# Nanobody mutants against a Salmonella pilus biosynthesis protein

How does a nanobody grip a surface that mixes greasy side chains, exposed backbone and charge? The site on this toxin co-regulated pilus biosynthesis Q family protein from Salmonella enterica offers all of these: strands carrying isoleucine, leucine and tryptophan, polar loops, and a helix bearing glutamates. Nothing here is measured in a lab; every structure and every outcome comes from a computational model.

Target sequence: MSTPTPQLTGTPVKALSSGPEWKAAAGITLQESLTAWAEKADCPNGGHWIVIWQTPVDYLVEAPLTFRGSFESALDQVFDLYRPAEKRLYAEASRAQCLVSVTGRPVDR

Starting nanobody: QVQLVETGGGLVQPGGSLRLSCTASGFIFSKKNMTWYRQAPGKQRELVAVISRRDGNANYTDSVRGRFTISRDNTKNMVYLQMNSLKPEDTAVYYCNVDGGGSWGQGTQVTVSS

In silico complex, binder last:
């Protein structure tokens, strides 16, 4: 039987999730999920990010998704996940403007 | 069915002001980001401004920043575009739109000319 003494350091080692989490709930659309993420994403110039969804194409999130990292990283991860989808979605993010534009084509129409 | 009706356009001299209004119906207005676009003859429709469903946070294309102000009134299901210091290059038909982008109104003509 061993009873460890109290730790001398203040921080456990757990390599830890230090970035924010970005969650999309099953039963919510991708558009709604990303719009909600943007509202929680701080903008360097004040305020928050805004998503402009410029396509009628949307997807229902079928199972809960969780991503970790910066807002832009979470966007990259989720659009990578949806790359094989039947109708492809394209996203452009600008940190300078704090805008995400989602389209059904590589260029805005 | 989404319906968007733009009003407030007109003829104005350079340096003048106009206020555009957009009445929206057919969706839950308070849950959607709203956008103004414009289209000059022979050109593609281009983004002018967007306003968040939350907080009224807004962003603008560079050519109108500092001159135009987008706002919304969730109690009236209306979006506005205050346009100041108008220039001839602002001449276009102006359209509001909603996230999802499937329906357009007739737009309202803005003409900036002497």
């Amino acid at each position: 039987m061993s009873t460890p003494t109290p730790q001398l350091t203040g921080t456990p080692v757990k390599a830890l999730s230090s970035g924010p989490e970005w969650k999309a709930a099953a039963g919510i659309t991708l558009q709604e999920s990303l719009t909600a993420w943007a509202e929680k994403a701080d903008c360097p110039n004040g305020g928050h990010w805004i998503v402009i969804w410029q396509t009628p194409v949307d997807y229902l999130v079928e199972a809960p998704l969780t991503f970790r990292g910066s807002f832009e990283s979470a966007l990259d991860q989720v659009f990578d996940l949806y790359r094989p989808a039947e109708k492809r979605l394209y996203a452009e993010a600008s940190r300078a403007q704090c805008l995400v534009s989602v389209t059904g084509r590589p260029v805005d129409r | 069915q989404v319906q968007l009706v733009e009003t407030g356009g007109g003829l104005v001299q350079p340096g003048g002001s106009l206020r555009l209004s957009c009445t929206a119906s057919g969706f839950i207005f308070s849950k959607k980001n709203m956008t103004w676009y414009r289209q000059a003859p022979g050109k593609q429709r281009e983004l002018v401004a967007v306003i968040s469903r939350r907080d009224g946070n807004a962003n603008y294309t560079d050519s109108v920043r500092g001159r135009f102000t987008i706002s919304r009134d969730n109690t009236k299901n209306m979006v506005y575009l205050q346009m100041n210091s108008l220039k001839p290059e602002d001449t276009a038909v102006y359209y509001c739109n909603v996230d999802g982008g499937g329906s357009w109104g007739q737009g309202t003509q803005v003409t900036v000319s002497s």

Numbering runs sequentially along each chain, without an antibody scheme. Every change is to the nanobody, and each mutant is made from and compared with the template, the best design so far.

## G100->Y

G100, in CDR3, makes a backbone-to-backbone hydrogen bond with target W53. G100->Y is predicted to weaken binding. Tyrosine keeps that bond and lies against target Q54, T55 and P56, but binder D99 loses its bond to the W53 backbone and binder N57 stops packing on target H48. Accommodating the ring may disturb its neighbours.

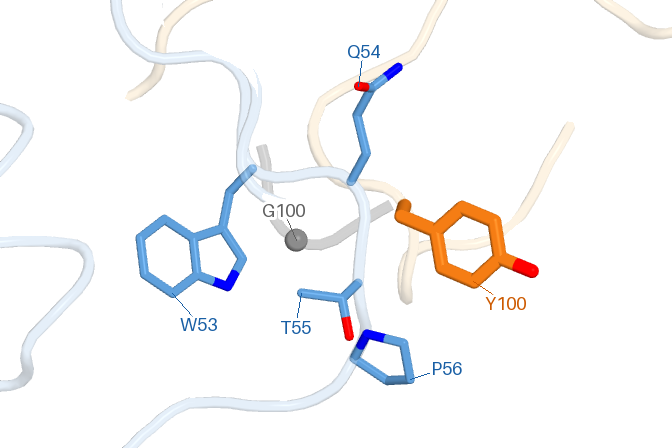
G100->Y by target W53, Q54, T55 and P56, with the old binder laid onto the new pose (old side chain gray, new orange, target residues blue). The close-ups each come from a single predicted structure, whose polar contacts are dashed; the discussion ignores those that don't recur across predictions.

## R54->K

R54, in CDR2, rests against E39 on the target helix. By the model's reckoning, the R54->K mutant is a stronger binder than the template. Lysine keeps both the positive charge and the contact with E39, so the contacts do not explain the gain. K54 joins the template.

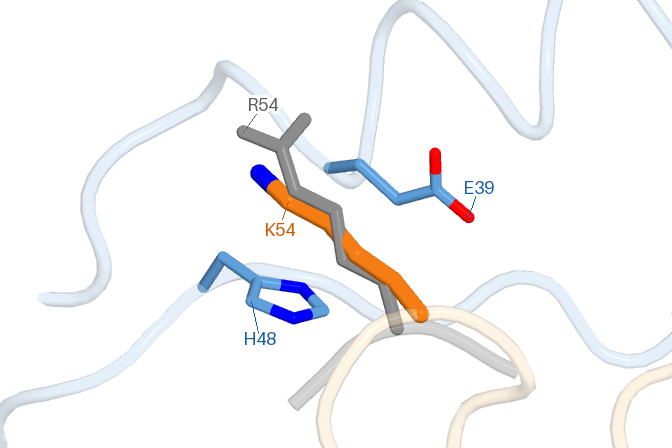
R54->K beside target E39 and H48.

## N57->H

N57, in CDR2, packs on target H48 and hydrogen-bonds to its backbone. If I had to sum up the prediction for N57->H in a word, it'd be neutral. Histidine preserves both interactions and also reaches target I50, apparently an even trade. The template keeps N57.

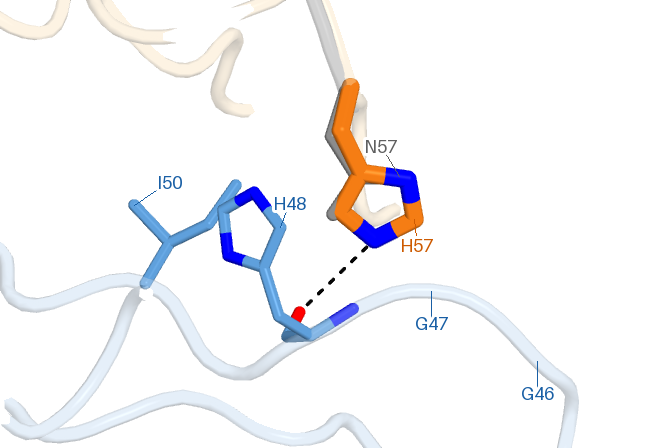
N57->H near target G46, G47, H48 and I50.

## K32->L

K32, in CDR1, only grazes target Q31. K32->L is predicted to weaken binding greatly. The model cannot place the mutant reliably. So light a contact hardly explains this, though leucine may suit the polar surroundings poorly.

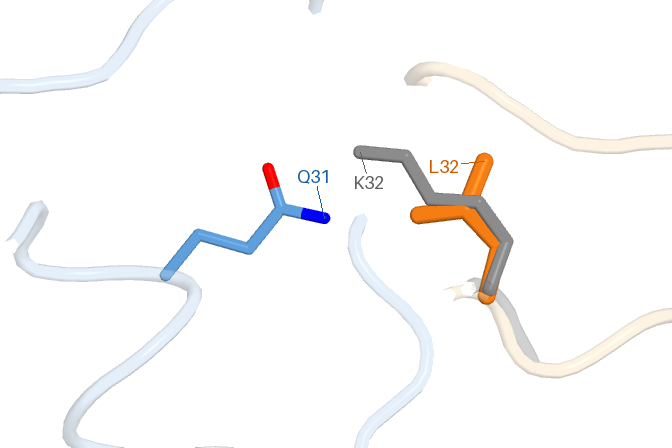
K32->L near target Q31, overlaid on the template's pose.

## V50->P

V50, in CDR2, sits on the target's strand residues I50 and I52. The model rates the V50->P mutant a stronger binder than the template. Proline keeps those contacts and adds target L99, while binder D99 replaces binder T35 against I52. The compact, rigid ring probably fits this hydrophobic patch well. P50 is carried forward.

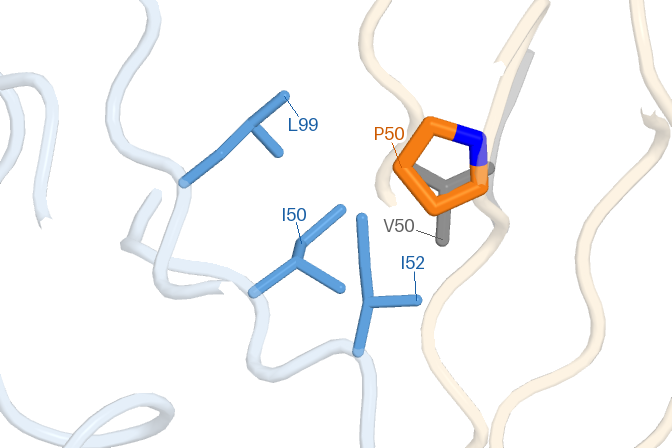
V50->P against target I50, I52 and L99.

## N33->L and P50->I

N33, in CDR1, hydrogen-bonds to the backbone of target V51, and P50 covers target I50, I52 and L99. In a word, the prediction for this pair is worse, and by a wide margin. No dependable pose emerges. Leucine cannot make a side-chain hydrogen bond and isoleucine is bulkier than proline; either could be responsible.

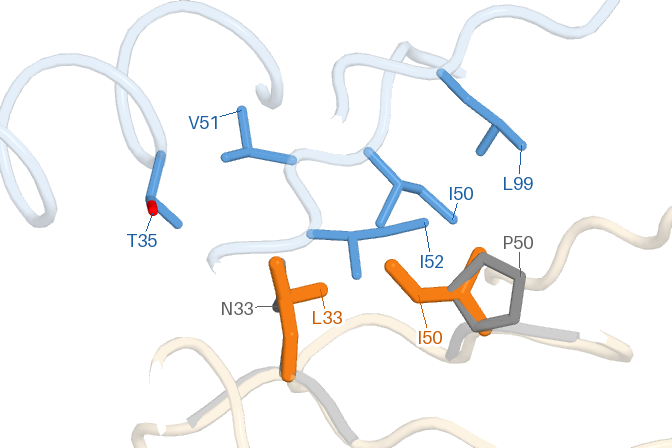
N33->L and P50->I near target V51, I50, I52 and L99, overlaid on the template's pose.

## S52->T

S52, in CDR2, lies against target I50. S52->T weakens predicted binding. Threonine still touches I50, and framework Y37 gains packing on target Q54, but binder K54 lets go of target E39 and binder N57 loses its bond to the target H48 backbone. The extra methyl group seems to nudge CDR2 out of place.

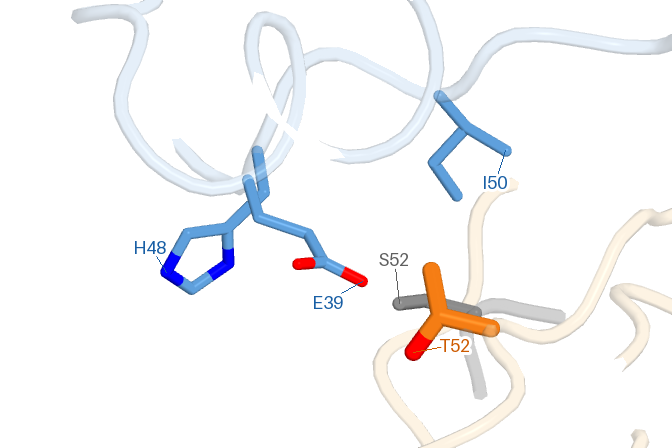
S52->T with target E39, H48 and I50.

## N57->A and D99->F

N57 bonds to the backbone of target H48. D99, in CDR3, packs on target I52 and W53 and bonds to the W53 backbone. By the model's reckoning, this mutant is a far weaker binder than the template. Its placement is uncertain. Neither new side chain can hydrogen-bond, a plausible cost that cannot be split between them.

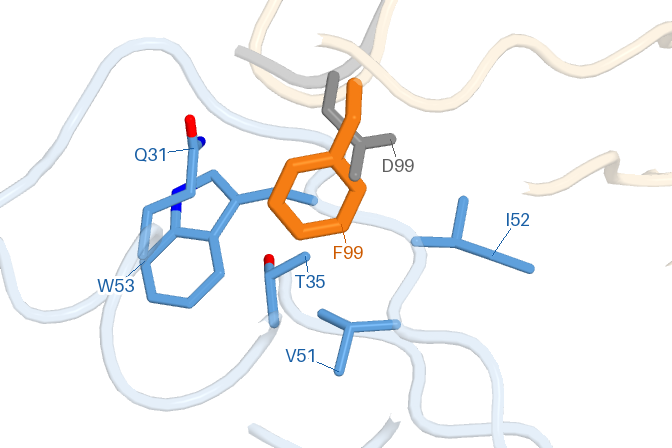
D99->F near target V51, I52 and W53, overlaid on the template's pose.

## G100->E

G100 meets target W53 through its backbone alone. My one-word summary of the prediction for G100->E is worse. That bond survives, and binder N59 even gains contacts with target I50 and the C98 backbone. The contacts leave the loss unexplained; perhaps the loop needs glycine's flexibility.

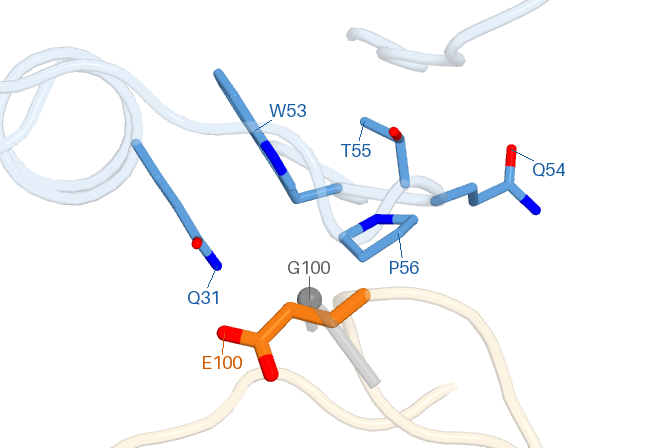
G100->E near target W53, Q54, T55 and P56.

## P50->F and S52->A

P50 and S52 both touch target I50, and P50 also meets I52 and L99. Together, these changes are predicted to weaken binding severely. The model settles on no clear complex. Phenylalanine may overfill the patch, but the lost serine hydroxyl could also matter.

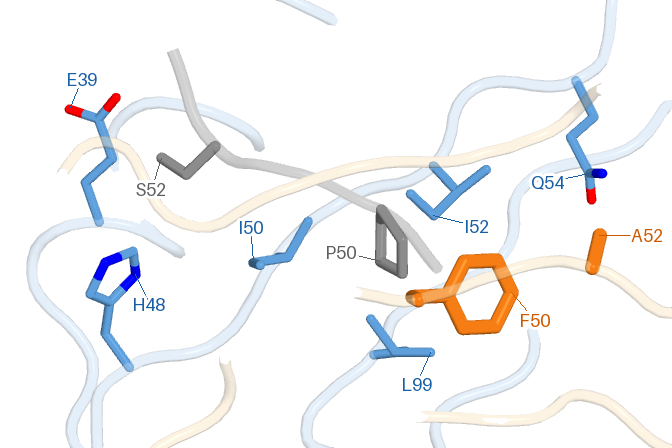
P50->F and S52->A with target I50, I52 and L99.

## P50->M and D99->W

P50 and D99 share target I52, with D99 also bonded to the target W53 backbone. The model judges this mutant a much weaker binder than the template. It finds no trustworthy pose. Both replacements are larger, so crowding around I52 is a reasonable guess.

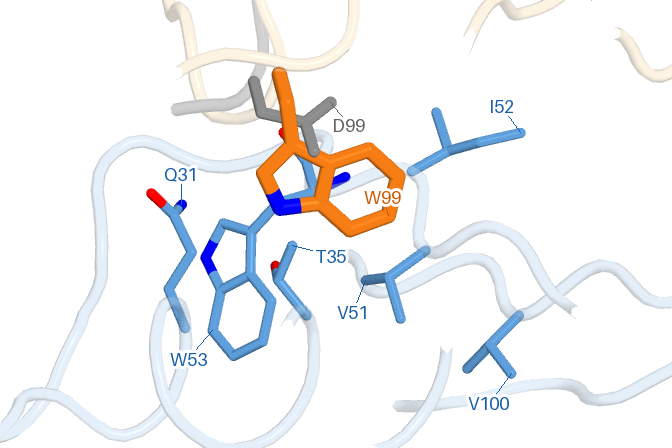
D99->W near target V51, I52 and W53, overlaid on the template's pose.

## S52->K

S52 puts a small side chain against target I50. Summed up briefly, the prediction for S52->K is much worse. Lysine packs on target H48 and I50 and bonds to the W49 backbone, and binder N59 gains contacts too. Yet, as with threonine, K54 leaves target E39 and N57 loses its bond to target H48. Extra bulk here probably displaces the loop.

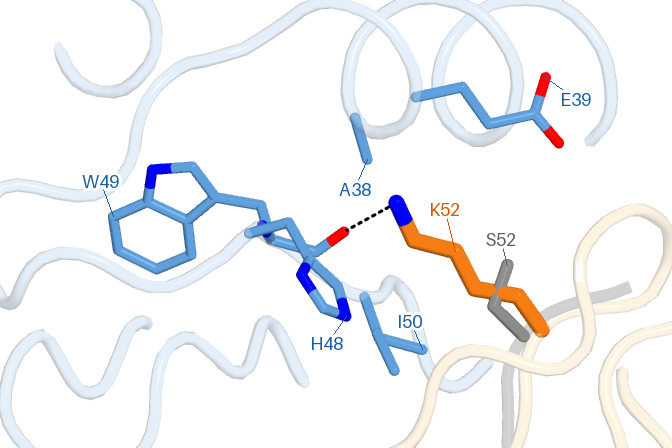
S52->K with target E39, H48, W49 and I50.

## R53->V and D99->E

R53, in CDR2, forms salt bridges with target E32 and E39 and rests on target T35; D99 holds the target W53 backbone. The pair is expected to weaken binding sharply. No reliable pose results. Valine gives up the charge pairing and glutamate lengthens a backbone-binding side chain, so both are suspects.

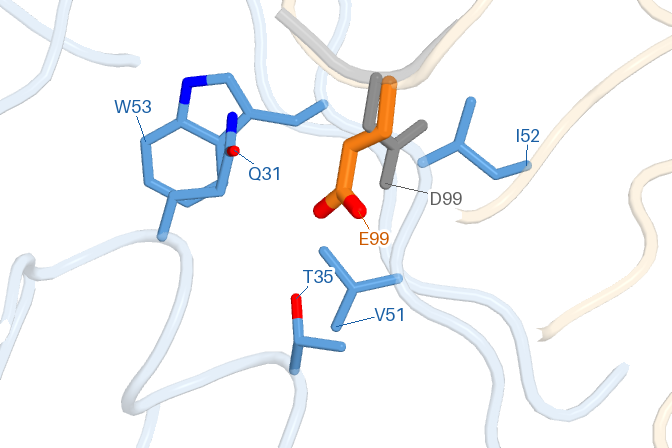
D99->E near target V51, I52 and W53, overlaid on the template's pose.

## N33->H and G100->L

N33 and G100 bond to the target backbone at V51 and W53, respectively. By the model's reckoning, this mutant binds far more weakly than the template. The nanobody docks differently: H33 bonds to target E92 and Q97 and packs on L99 and S101, while L100 finds no lasting partner. Altering both strand anchors at once may undo the original alignment.

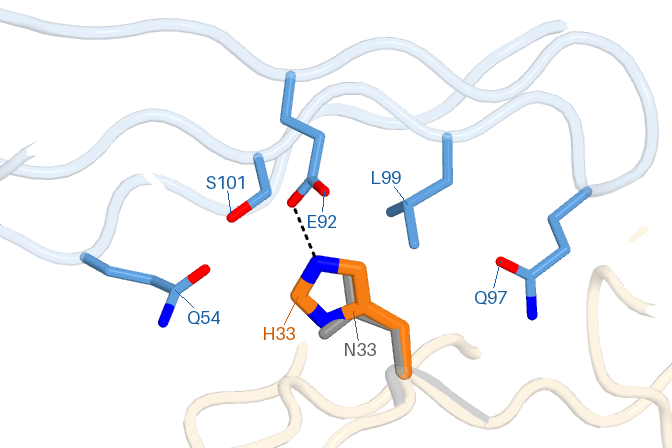
N33->H with target E92, Q97, L99 and S101, the old binder laid onto the new pose.

## G100->Y with K54 and P50 in place

G100 still bonds to the target W53 backbone in the updated template. In a word, the prediction for G100->Y is worse, this time greatly so. The model can no longer position the nanobody with confidence. Taken with the glutamate result, this suggests that the position tolerates added side chains poorly.

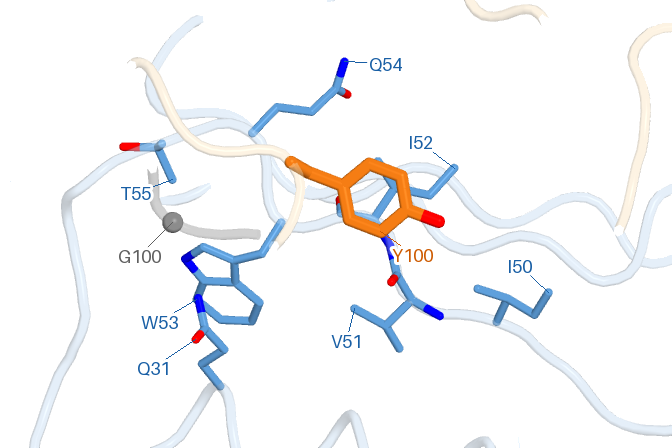
G100->Y near target W53, Q54 and T55, overlaid on the template's pose.

## N57->H and D99->N

N57 holds target H48, while D99 packs on target I52 and W53 and bonds to the W53 backbone. This pair is predicted to improve binding. H57 keeps the H48 interactions and adds target G47 and I50. N99 keeps aspartate's contacts and also bonds to the target V51 backbone. Binder Y37 gains packing on target Q54, and binder N59 gains target I50 and the C98 backbone.

Unlike aspartate, asparagine can donate as well as accept hydrogen bonds, which should suit an exposed strand. N57->H alone was neutral, but on an earlier template, so the credit stays with the pair. Both changes enter the template.

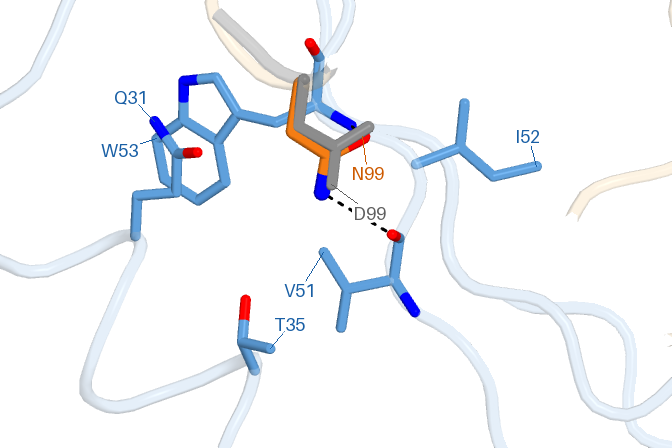
D99->N beside target V51, I52 and W53.

## S52->M and R53->Q

S52 touches target I50, and R53 pairs with target E32 and E39. The model ranks this mutant a far weaker binder than the template. Its pose is unresolved. Methionine adds bulk and glutamine removes the charge, and the result cannot separate these effects.

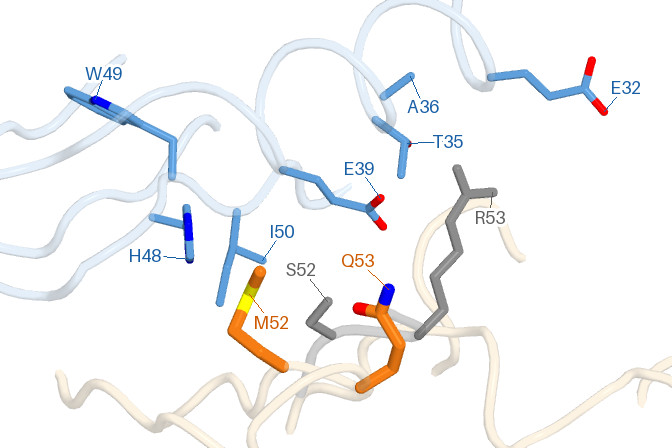
S52->M and R53->Q with target E32, E39 and I50.

## P50->M

P50 nests among target I50, I52 and L99. If I had to sum up the prediction for P50->M, it'd be much worse. Methionine touches the same residues, and binder N59 merely loses its packing on target L99. That does little to explain so large a drop; proline's shape or rigidity may be what counts.

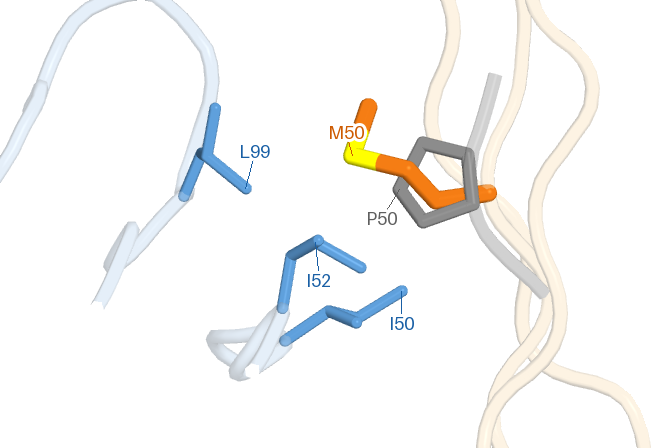
P50->M against target I50, I52 and L99.

## The resulting design

The best design carries V50->P, R54->K, N57->H and D99->N. It is predicted to bind far better than the starting nanobody, with a confidently modelled interface.

Final sequence: QVQLVETGGGLVQPGGSLRLSCTASGFIFSKKNMTWYRQAPGKQRELVAPISRKDGHANYTDSVRGRFTISRDNTKNMVYLQMNSLKPEDTAVYYCNVNGGGSWGQGTQVTVSS

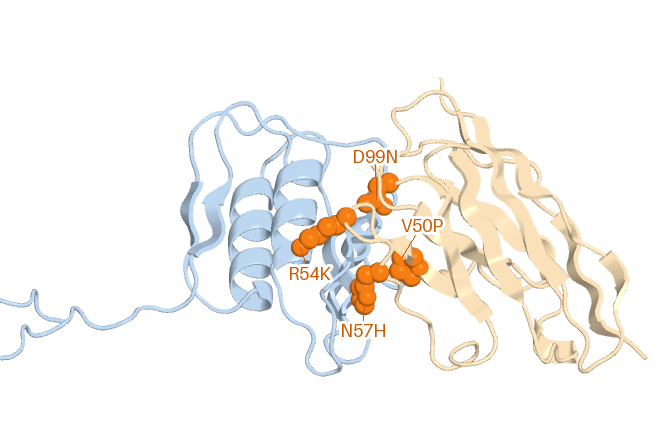
The final complex, with the target pale blue, the binder pale orange and the side chains that differ from the start as orange spheres.

## What this target wants

Along the target strand at V51 and W53, the predictions favor small backbone-binding partners: asparagine at binder positions 33 and 99, and glycine at 100. Over target I50, I52 and L99, they favor compact residues, proline at 50 and serine at 52, with framework L47 alongside.

Facing the acidic helix, the favored design keeps R53 for salt bridges and prefers lysine to arginine at 54, although R53 is never changed alone. Polar residues line the rim: binder K32 meets target Q31, Y37 meets Q54, D55 and H57 meet H48, and N59 meets the Q97 and C98 backbone.

The predictions argue against enlarging positions 52 or 100, methionine at 50, leucine at 32, and combinations that replace backbone-binding side chains with hydrophobic ones. Extra contacts are not enough when they come at the cost of existing hydrogen bonds.